Editing a nanobody against the MTTase N-terminal domain

The target was the MTTase N-terminal domain of tRNA-2-methylthio-N(6)-dimethylallyladenosine synthase from Protochlamydia amoebophila. The site comprised a strand and the helices and loops around it, a mixture of hydrophobic, polar and charged residues.

Target sequence: KKFFVKTYGCQMNELDSEIMIGQLENRGLTRSHDENDADLLIFNTCSIRDLAERKVMGKLGKLGLTKQSQAIIGVTGCMANAKKDSLFQKLPHIDFVLGTNNIHDLNHVLDEVLA

Starting binder, a 120-residue nanobody: QVQLVESGGGLVQAGGSLRLSCAASGSIRIVDVMGWYRQAPGKQREVVATSTISGIKDYADSVKGRFTISRDNDKNTVDLQMNNLKPEDTADYYCRANIQPRRGIYIGYWGQGTQVTVSS

This is the structural model for those sequences.
Amino acid sequence: KKFFVKTYGCQMNELDSEIMIGQLENRGLTRSHDENDADLLIFNTCSIRDLAERKVMGKLGKLGLTKQSQAIIGVTGCMANAKKDSLFQKLPHIDFVLGTNNIHDLNHVLDEVLA
Amino acid sequence: QVQLVESGGGLVQAGGSLRLSCAASGSIRIVDVMGWYRQAPGKQREVVATSTISGIKDYADSVKGRFTISRDNDKNTVDLQMNNLKPEDTADYYCRANIQPRRGIYIGYWGQGTQVTVSS
């Protein structure tokens, strides 16, 4: 099983991404740098008030139009904290959302999603 | 742990009505967004209608004015009243709920689906 992590924004999001990468590798997943070749896609977000938010929303919308429907898609970070209702209404293909204080819960959430 | 159970599908003639219902049960703390999605044979699953816990509703353009979503937050149910049904509404209809089992964590659950067939 392969995973892909894309990090948008600041240094704190990069640290959170490294934490999640470690958790996923400890779970036995292999990192891929090609989102089309991954079974788990994580989009780690920082800002919700600028161009970065539009890039993330556009990217997630595009994924709903491709064969990525079999991949598990998660959104993490501060955009996830602030936009949860809008996110699920506009992007129904998202499987989970983790706020910034819950990054270390990733494997527990994956157990629930895969159950 | 969490189950979504749909009911109310069936065969109906064009111009008719059906009411779908979905109940969420299990280990539930907060049910955030609930909604209905549909998938016709050979097509991708599409959103039909959604409702937030505060009552903000959104509908696909193709169903506006004909379908009405409603939810009961006490029972964790969401209904879809479908009026003036057309053959194009034929699809499997799926309930979806975004559930917050703990603060800061949201998981999207799907029901198993209920078939709606609209004959001409």
């Amino acid at each position: 099983k392969k995973f892909f992590v894309k990090t948008y924004g600041c240094q704190m999001n990069e640290l959170d991404s490294e934490i999640m990468i470690g958790q996923l590798e400890n779970r036995g997943l292999t990192r891929s740098h090609d989102e089309n070749d991954a079974d788990l896609l994580i989009f780690n977000t920082c800002s919700i008030r600028d161009l970065a938010e539009r890039k993330v929303m556009g990217k997630l919308g595009k994924l709903g139009l491709t064969k990525q429907s079999q991949a598990i898609i998660g959104v993490t970070g501060c955009m996830a904290n602030a936009k949860k209702d809008s996110l699920f209404q506009k992007l129904p293909h998202i499987d989970f959302v983790l706020g910034t204080n819950n990054i270390h819960d990733l494997n527990h959430v994956l157990d629930e999603v895969l159950a | 742990q969490v189950q979504l159970v749909e009911s109310g599908g069936g065969l109906v003639q064009a111009g008719g009505s059906l009411r779908l219902s979905c109940a969420a049960s299990g280990s539930i703390r907060i049910v955030d967004v609930m909604g209905w999605y549909r998938q016709a044979p050979g097509k991708q699953r599409e959103v039909v209608a959604t409702s937030t816990i505060s009552g903000i509703k959104d509908y696909a353009d193709s169903v506006k004015g004909r379908f009405t979503i409603s939810r009961d937050n006490d029972k964790n149910t969401v209904d879809l009243q479908m009026n003036n049904l057309k053959p194009e509404d034929t699809a499997d209809y799926y309930c979806r709920a975004n559930i917050q089992p703990r603060r800061g964590i949201y998981i999207g659950y799907w029901g198993q689906g209920t078939q709606v067939t609209v004959s001409s």

Residues are numbered sequentially along each chain rather than by an antibody scheme. Nothing was measured; all structures and outcomes were computed.

At the start, the binder's CDR3 loop lay along the target strand, with Gly104, Tyr106 and Gly108 making backbone hydrogen bonds to target Gly99, Val97 and Asp95, respectively. In CDR2, Thr50 and Thr52 met target Gln89 and Asp85. Each candidate was made from the best design so far and compared with it.

Carrying D32N/I53H, the predicted complex appeared more stable than the starting one. In CDR1, binder Asp32 had placed a negative charge near target Asp85, whereas neutral Asn32 hydrogen-bonded to it. His53 in CDR2 only grazed Asp85, and the isoleucine had had no lasting contact. Relief of repulsion was the likely explanation, though neither edit was tested alone. Both were carried forward.

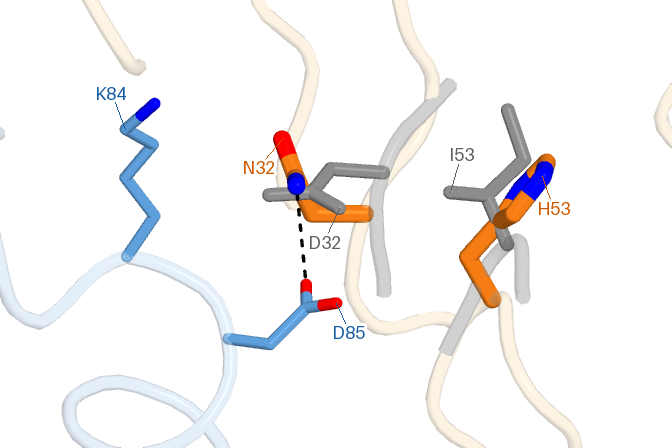
Binder edits D32N/I53H with target Lys84 and Asp85, showing old side chains in gray, new ones in orange and target residues in blue. Dashes in these pictures mark polar contacts in a single prediction; a bond that most other predictions lack is treated as absent in the text.

N32R/R96M/G108A/Y109F produced predicted binding roughly equivalent to that of the best design so far. Binder Arg32 formed a salt bridge with target Asp85, and Ala108 added packing against target Phe88 and Asp95. However, Met96 lost the arginine's hydrogen bonds to the target backbone, and Phe109 lacked the hydroxyl that had bonded to target Glu112. Gains and losses may have cancelled. The edits were not kept.

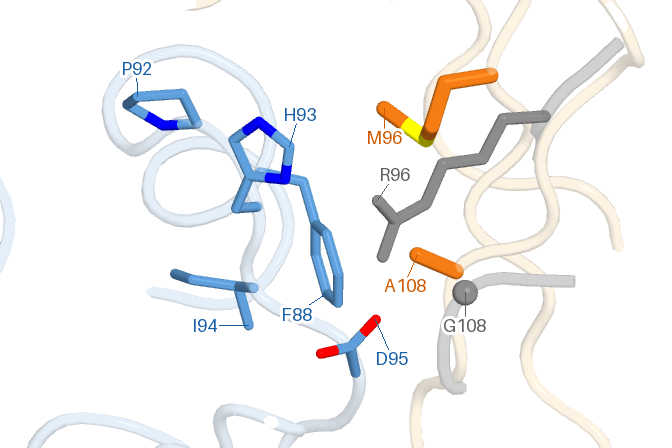
G108A and R96M with target Phe88, Pro92, Ile94 and Asp95.

Candidate R103P/I105V showed essentially no change in predicted affinity. Binder Pro103 preserved the backbone hydrogen bond to target Asn102, suggesting that the arginine side chain mattered little. The smaller Val105 still touched target Leu98 and Asn102 but no longer reached Asp105 or Val109. This pair was set aside.

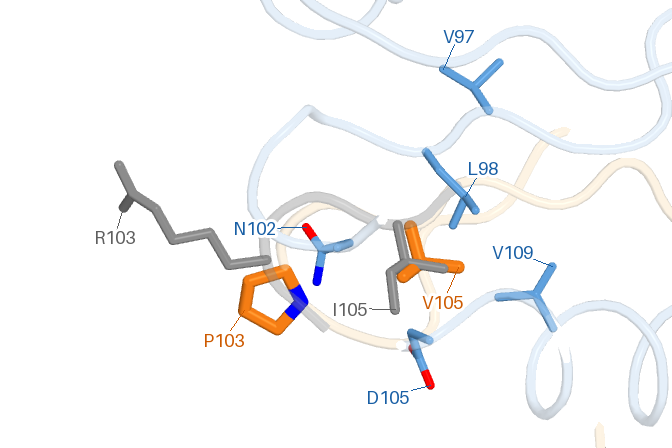
I105V and R103P with target Leu98, Asn102, Asp105 and Val109.

According to the prediction, N32Q/N98Y/R102Y/I105V made the binder better at holding the target. Binder Asn98 had simply rested against target Phe88; Tyr98 also reached Pro92 and Ile94 and hydrogen-bonded to their backbone. Binder Tyr102 replaced a salt bridge to target Asp105 with a hydrogen bond and lay against His108. Gln32 exchanged its bond to target Asp85 for contact with Phe88, while Val105 lost touch with target Asp105. A ring with a polar tip seemed well suited to position 98, although the credit could not be divided. All four edits were carried forward.

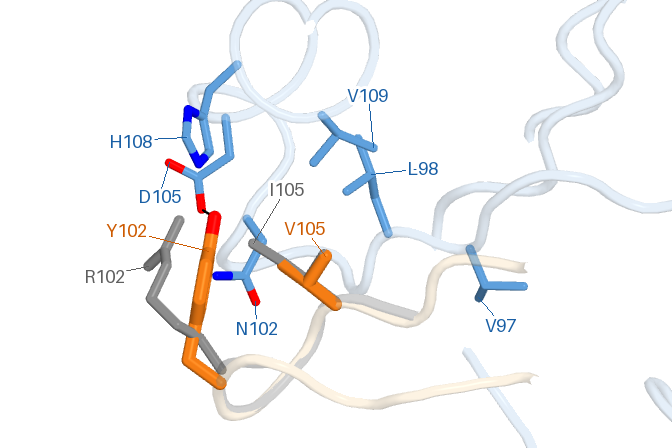
I105V and R102Y with target Leu98, Asn102, Asp105, His108 and Val109.

The Q32N edit boosted predicted affinity. Binder residue 32 lay against target Phe88 both before and after, but binder Ser54 gained hydrogen bonds to target Asp85, and Tyr106 traded contact with target Lys84 for Ala82. The shorter amide may have let the neighbouring loops settle more favorably. This became the best design so far.

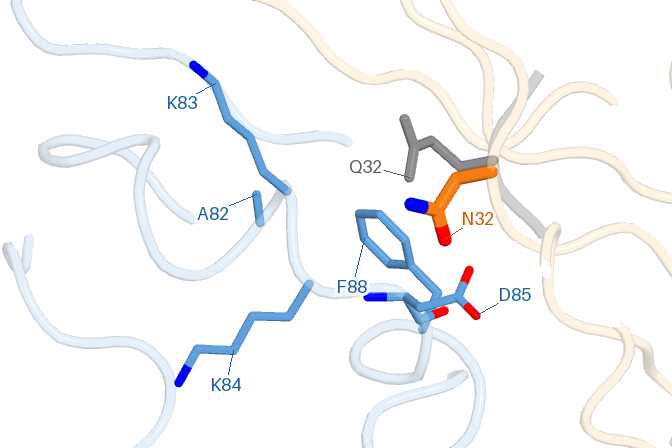
Q32N with target Ala82, Lys84, Asp85 and Phe88.

Introducing S54H left the binder's predicted affinity about the same. His54 still hydrogen-bonded to target Asp85, although the bond from its backbone was lost. The position apparently had room for a larger polar residue, but serine was retained.

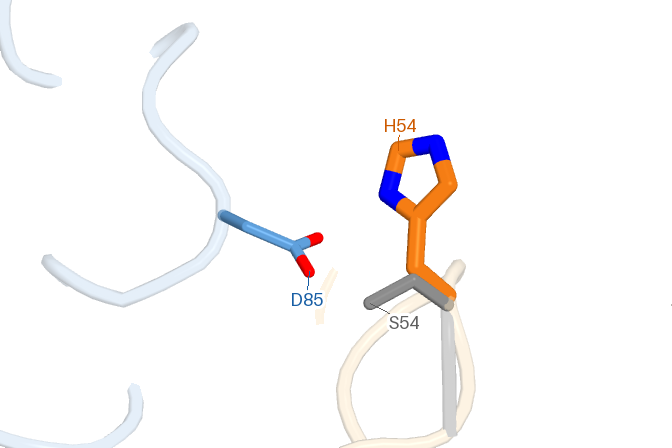
S54H with target Asp85.

With S54G/Y98H/Y106P/G108A, the modelled complex appeared far less stable. Binder Tyr106 had nestled among target Met79, Ala82, Phe88 and Val97. Proline kept only the Phe88 contact and, lacking a backbone NH, lost the pairing with Val97. Gly54 let go of target Asp85, and the binder shifted. Since His98 and Ala108 kept their predecessors' hydrogen bonds, position 106 was the leading suspect. The candidate was discarded.

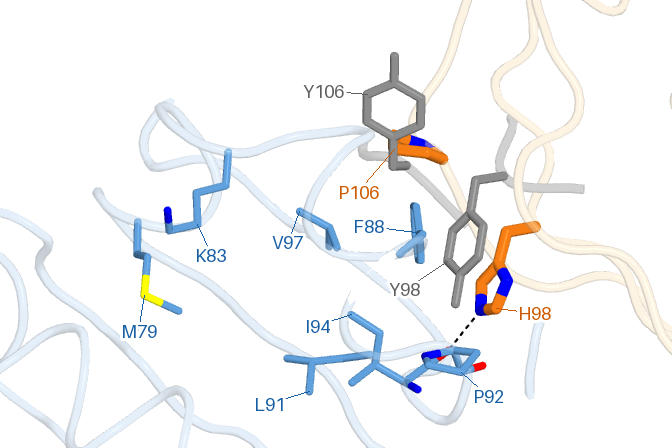
Y106P and Y98H with target Met79, Phe88, Pro92, Ile94 and Val97.

S51L/T52F/Y98F/Y106H produced much looser predicted binding. Binder His106 remained paired with the strand but lost the packing against target Met79, Ala82 and Val97. Phe98 had no hydroxyl to offer the backbone of target Pro92 and Ile94, and Phe52 had none for target Asp85. Residue 51 had scarcely been involved. Several useful contacts disappeared together, so no single edit could be blamed, and none was kept.

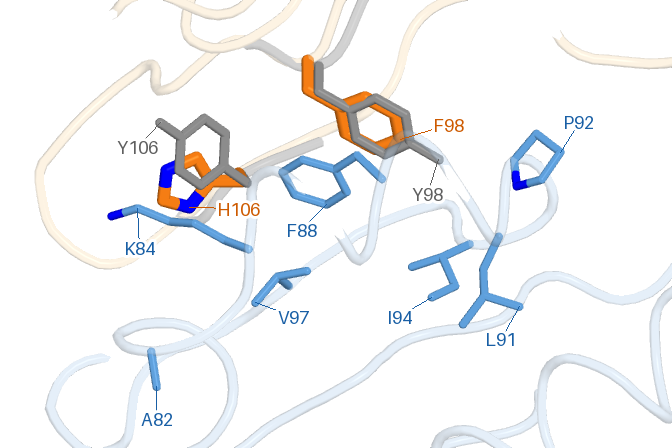
Y106H and Y98F with target Ala82, Lys84, Phe88, Pro92 and Val97.

Candidate N32D/V33H/V105T/I107M showed a loss in predicted affinity. Binder Asp32 gained a salt bridge with target Lys84 but again put like charge beside Asp85. Thr105 hydrogen-bonded to target Asn102 and Asp105 at the expense of hydrophobic contact with Val109, while binder His33 and Met107 kept the existing partners. The new polar bonds probably did not repay the repulsion and lost packing. These edits were dropped.

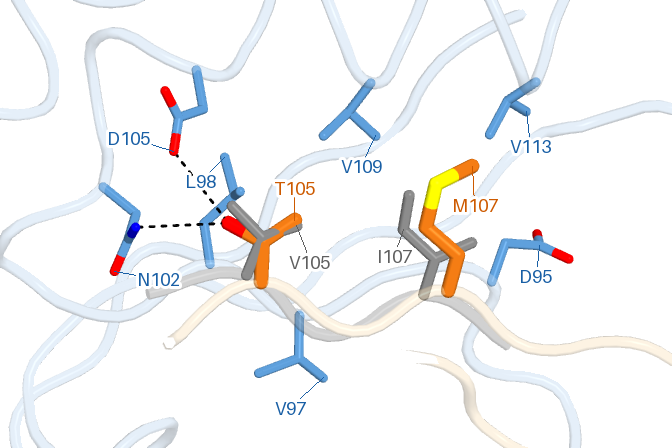
V105T and I107M with target Leu98, Asn102, Asp105 and Val109.

Y98E was predicted to make the binder far worse at holding the target. Glu98 still touched target Phe88 and found a hydrogen bond to Ser86, but the bonds to the Pro92 and Ile94 backbone vanished. A carboxylate cannot donate to backbone carbonyls as a tyrosine hydroxyl can, and its charge was probably unwelcome beside these nonpolar residues. Tyrosine stayed.

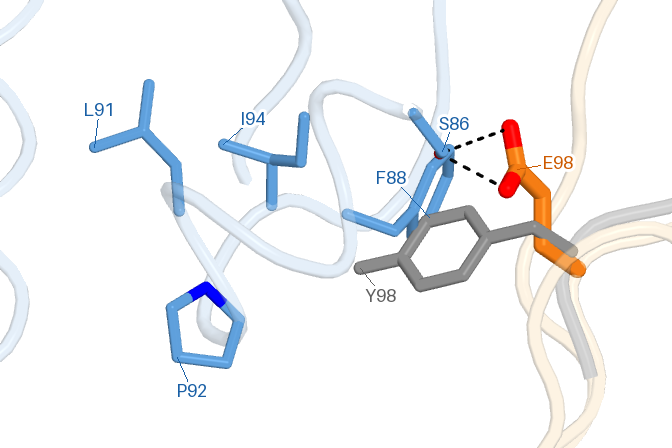
Y98E with target Ser86, Phe88, Pro92 and Ile94.

The T50Y/S51N/Y102N/Y106M edits severely compromised computed affinity. Binder Met106 held on to target Val97 but lost Met79, Ala82 and Phe88, suggesting that a flexible chain substituted poorly for the ring. Tyr50 gave up the hydrogen bond to target Gln89, and Asn51 made no lasting contact. Binder Asn102 left target Asp105 and His108 for the target's own Asn102. The losses could not be separated, and the candidate was rejected.

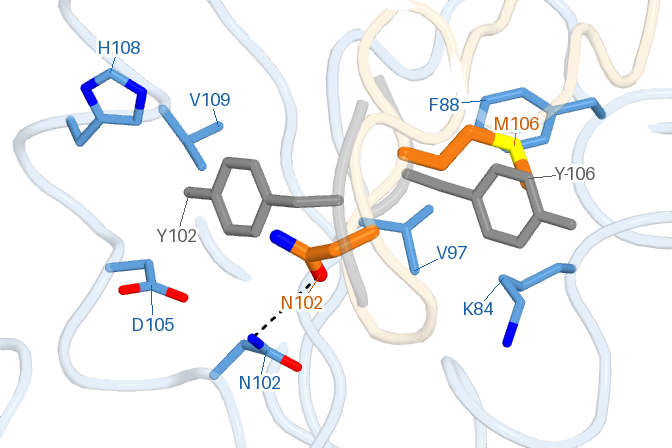
Y106M and Y102N with target Phe88, Val97, Asn102, Asp105 and His108.

Introducing Y98I decreased predicted affinity. Binder Ile98 maintained contact with target Phe88 but could not hydrogen-bond to Pro92 or Ile94. The binder moved, and its Asn32 and Val33 came away from Phe88. The penalty was milder than with glutamate, consistent with a spot that accepted a nonpolar group but preferred one bearing a donor. The edit was not adopted.

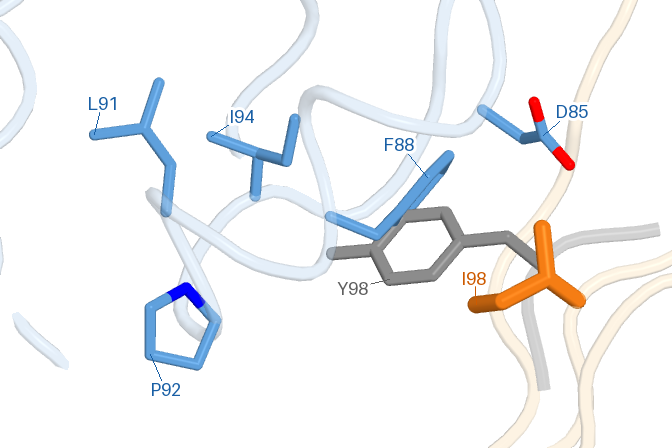
Y98I with target Phe88, Leu91, Pro92 and Ile94.

Carrying S54Y/Y106K, the computed complex appeared much less stable. Binder Lys106 kept its contacts with target Val97 and bonded to the Ala82 backbone, but abandoned Met79 and Phe88. Tyr54 lost serine's bonds to target Asp85. Replacing a ring with a charge in a hydrophobic patch was plausibly the larger cost. Neither edit was kept.

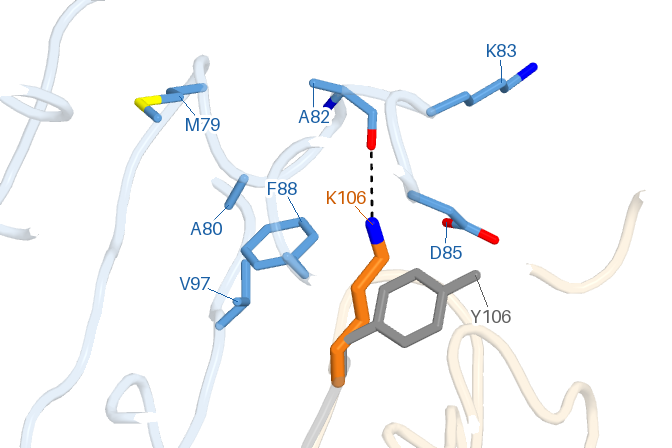
Y106K with target Met79, Ala82, Phe88 and Val97.

V31I/N32E/D58Y/Y98H gave predicted binding about equal to that of the best design so far. Binder His98, also a ring with a donor, preserved the contact with target Phe88 and the bonds to Pro92 and Ile94. Glu32 stayed against target Phe88, while Ile31 and Tyr58 remained peripheral. Binder Ser54 lost its bonds to target Asp85, which suggested that they were dispensable here. The best design so far stood.

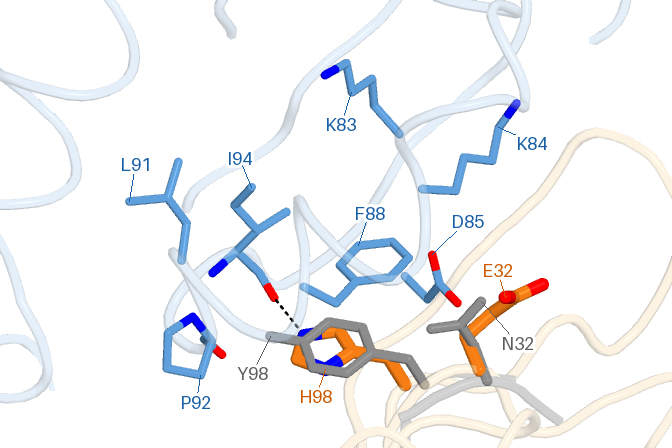
Y98H and N32E with target Asp85, Phe88, Pro92 and Ile94.

Candidate T52M showed a large loss in predicted affinity. Binder Thr52 had hydrogen-bonded to target Asp85 and fitted against Asp85, Ser86 and Gln89. Methionine lost that bond and the Ser86 contact, and neighbouring binder Ser54 also parted from Asp85. The longer side chain, with no hydroxyl, probably disturbed a close polar fit. Threonine was retained.

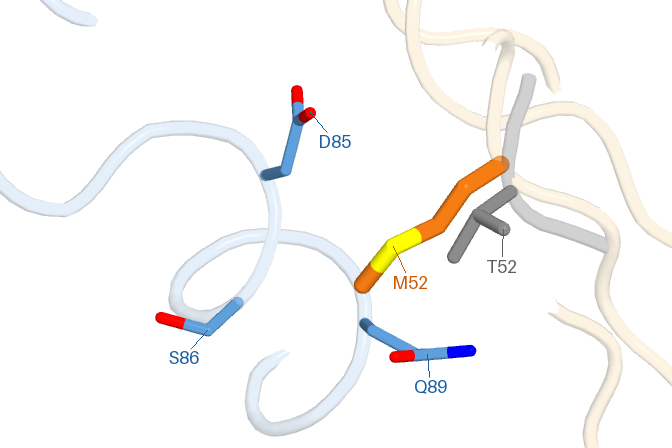
T52M with target Asp85, Ser86 and Gln89.

According to the prediction, I56A/Y98D/G104L/Y106L made the binder far worse at holding the target. The binder could not be placed reliably, so there were no new contacts to explain the result. Removing both tyrosines that had met target Phe88 was a plausible cause. The candidate was discarded.

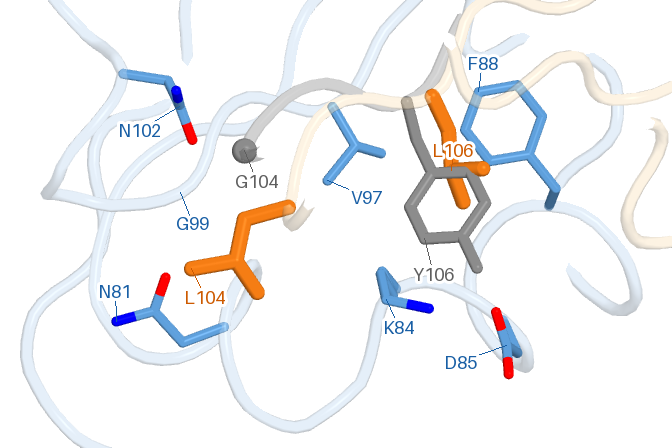
Y106L and G104L with target Phe88, Val97, Gly99 and Asn102.

The I56Y/Y98I/G104Q/I107V edits sharply reduced predicted affinity. Binder Ile98 again lacked tyrosine's hydrogen bonds, Tyr56 lost the backbone bond to target Gln89, and Val107 moved from target Val109 and Glu112 to Val113 as the binder shifted. Gln104 remained paired with target Gly99. The outcome was worse than for Y98I alone, so the other edits probably added harm. None was kept.

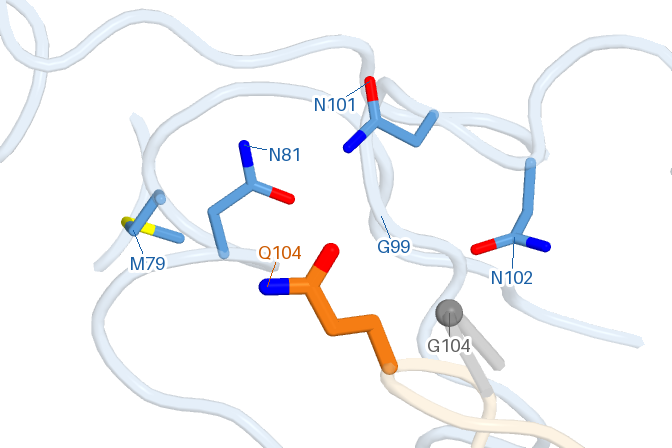
G104Q with target Met79, Asn81, Gly99 and Asn102.

The best design overall was the one produced by Q32N. It differed from the start by D32N/I53H/N98Y/R102Y/I105V and was predicted to bind far better, with a confidently modelled interface.

Final sequence: QVQLVESGGGLVQAGGSLRLSCAASGSIRIVNVMGWYRQAPGKQREVVATSTHSGIKDYADSVKGRFTISRDNDKNTVDLQMNNLKPEDTADYYCRAYIQPYRGVYIGYWGQGTQVTVSS

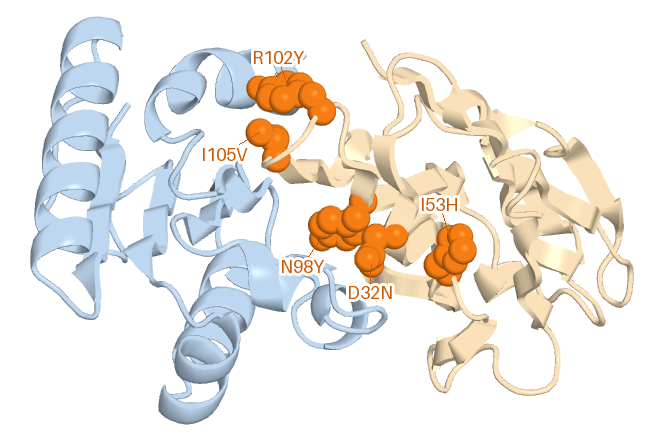
The whole final complex, with the target in pale blue, the binder in pale orange and side chains that differ from the start as orange spheres.

The predictions favored a binder whose CDR3 paired with target Asp95, Val97 and Gly99 through its backbone and set aromatic rings against target Phe88. Binder position 98 did best with a ring able to donate hydrogen bonds to the backbone of target Pro92 and Ile94: tyrosine, or perhaps histidine. Tyr106 covered target Met79, Ala82, Phe88 and Val97, and every candidate replacing it fared far worse, though always alongside other edits. Nonpolar side chains at binder positions 105 and 107 covered target Leu98 and Val109, while Tyr102 and Tyr109 bonded to target Asp105 and Glu112.

Around target Asp85 and Gln89, the predictions favored small polar binder residues, most clearly threonine at 52 and asparagine over glutamine at 32. They argued against aspartate at 32, a bulky nonpolar residue at 52, an acidic or purely aliphatic residue at 98, and giving up the tyrosine at 106.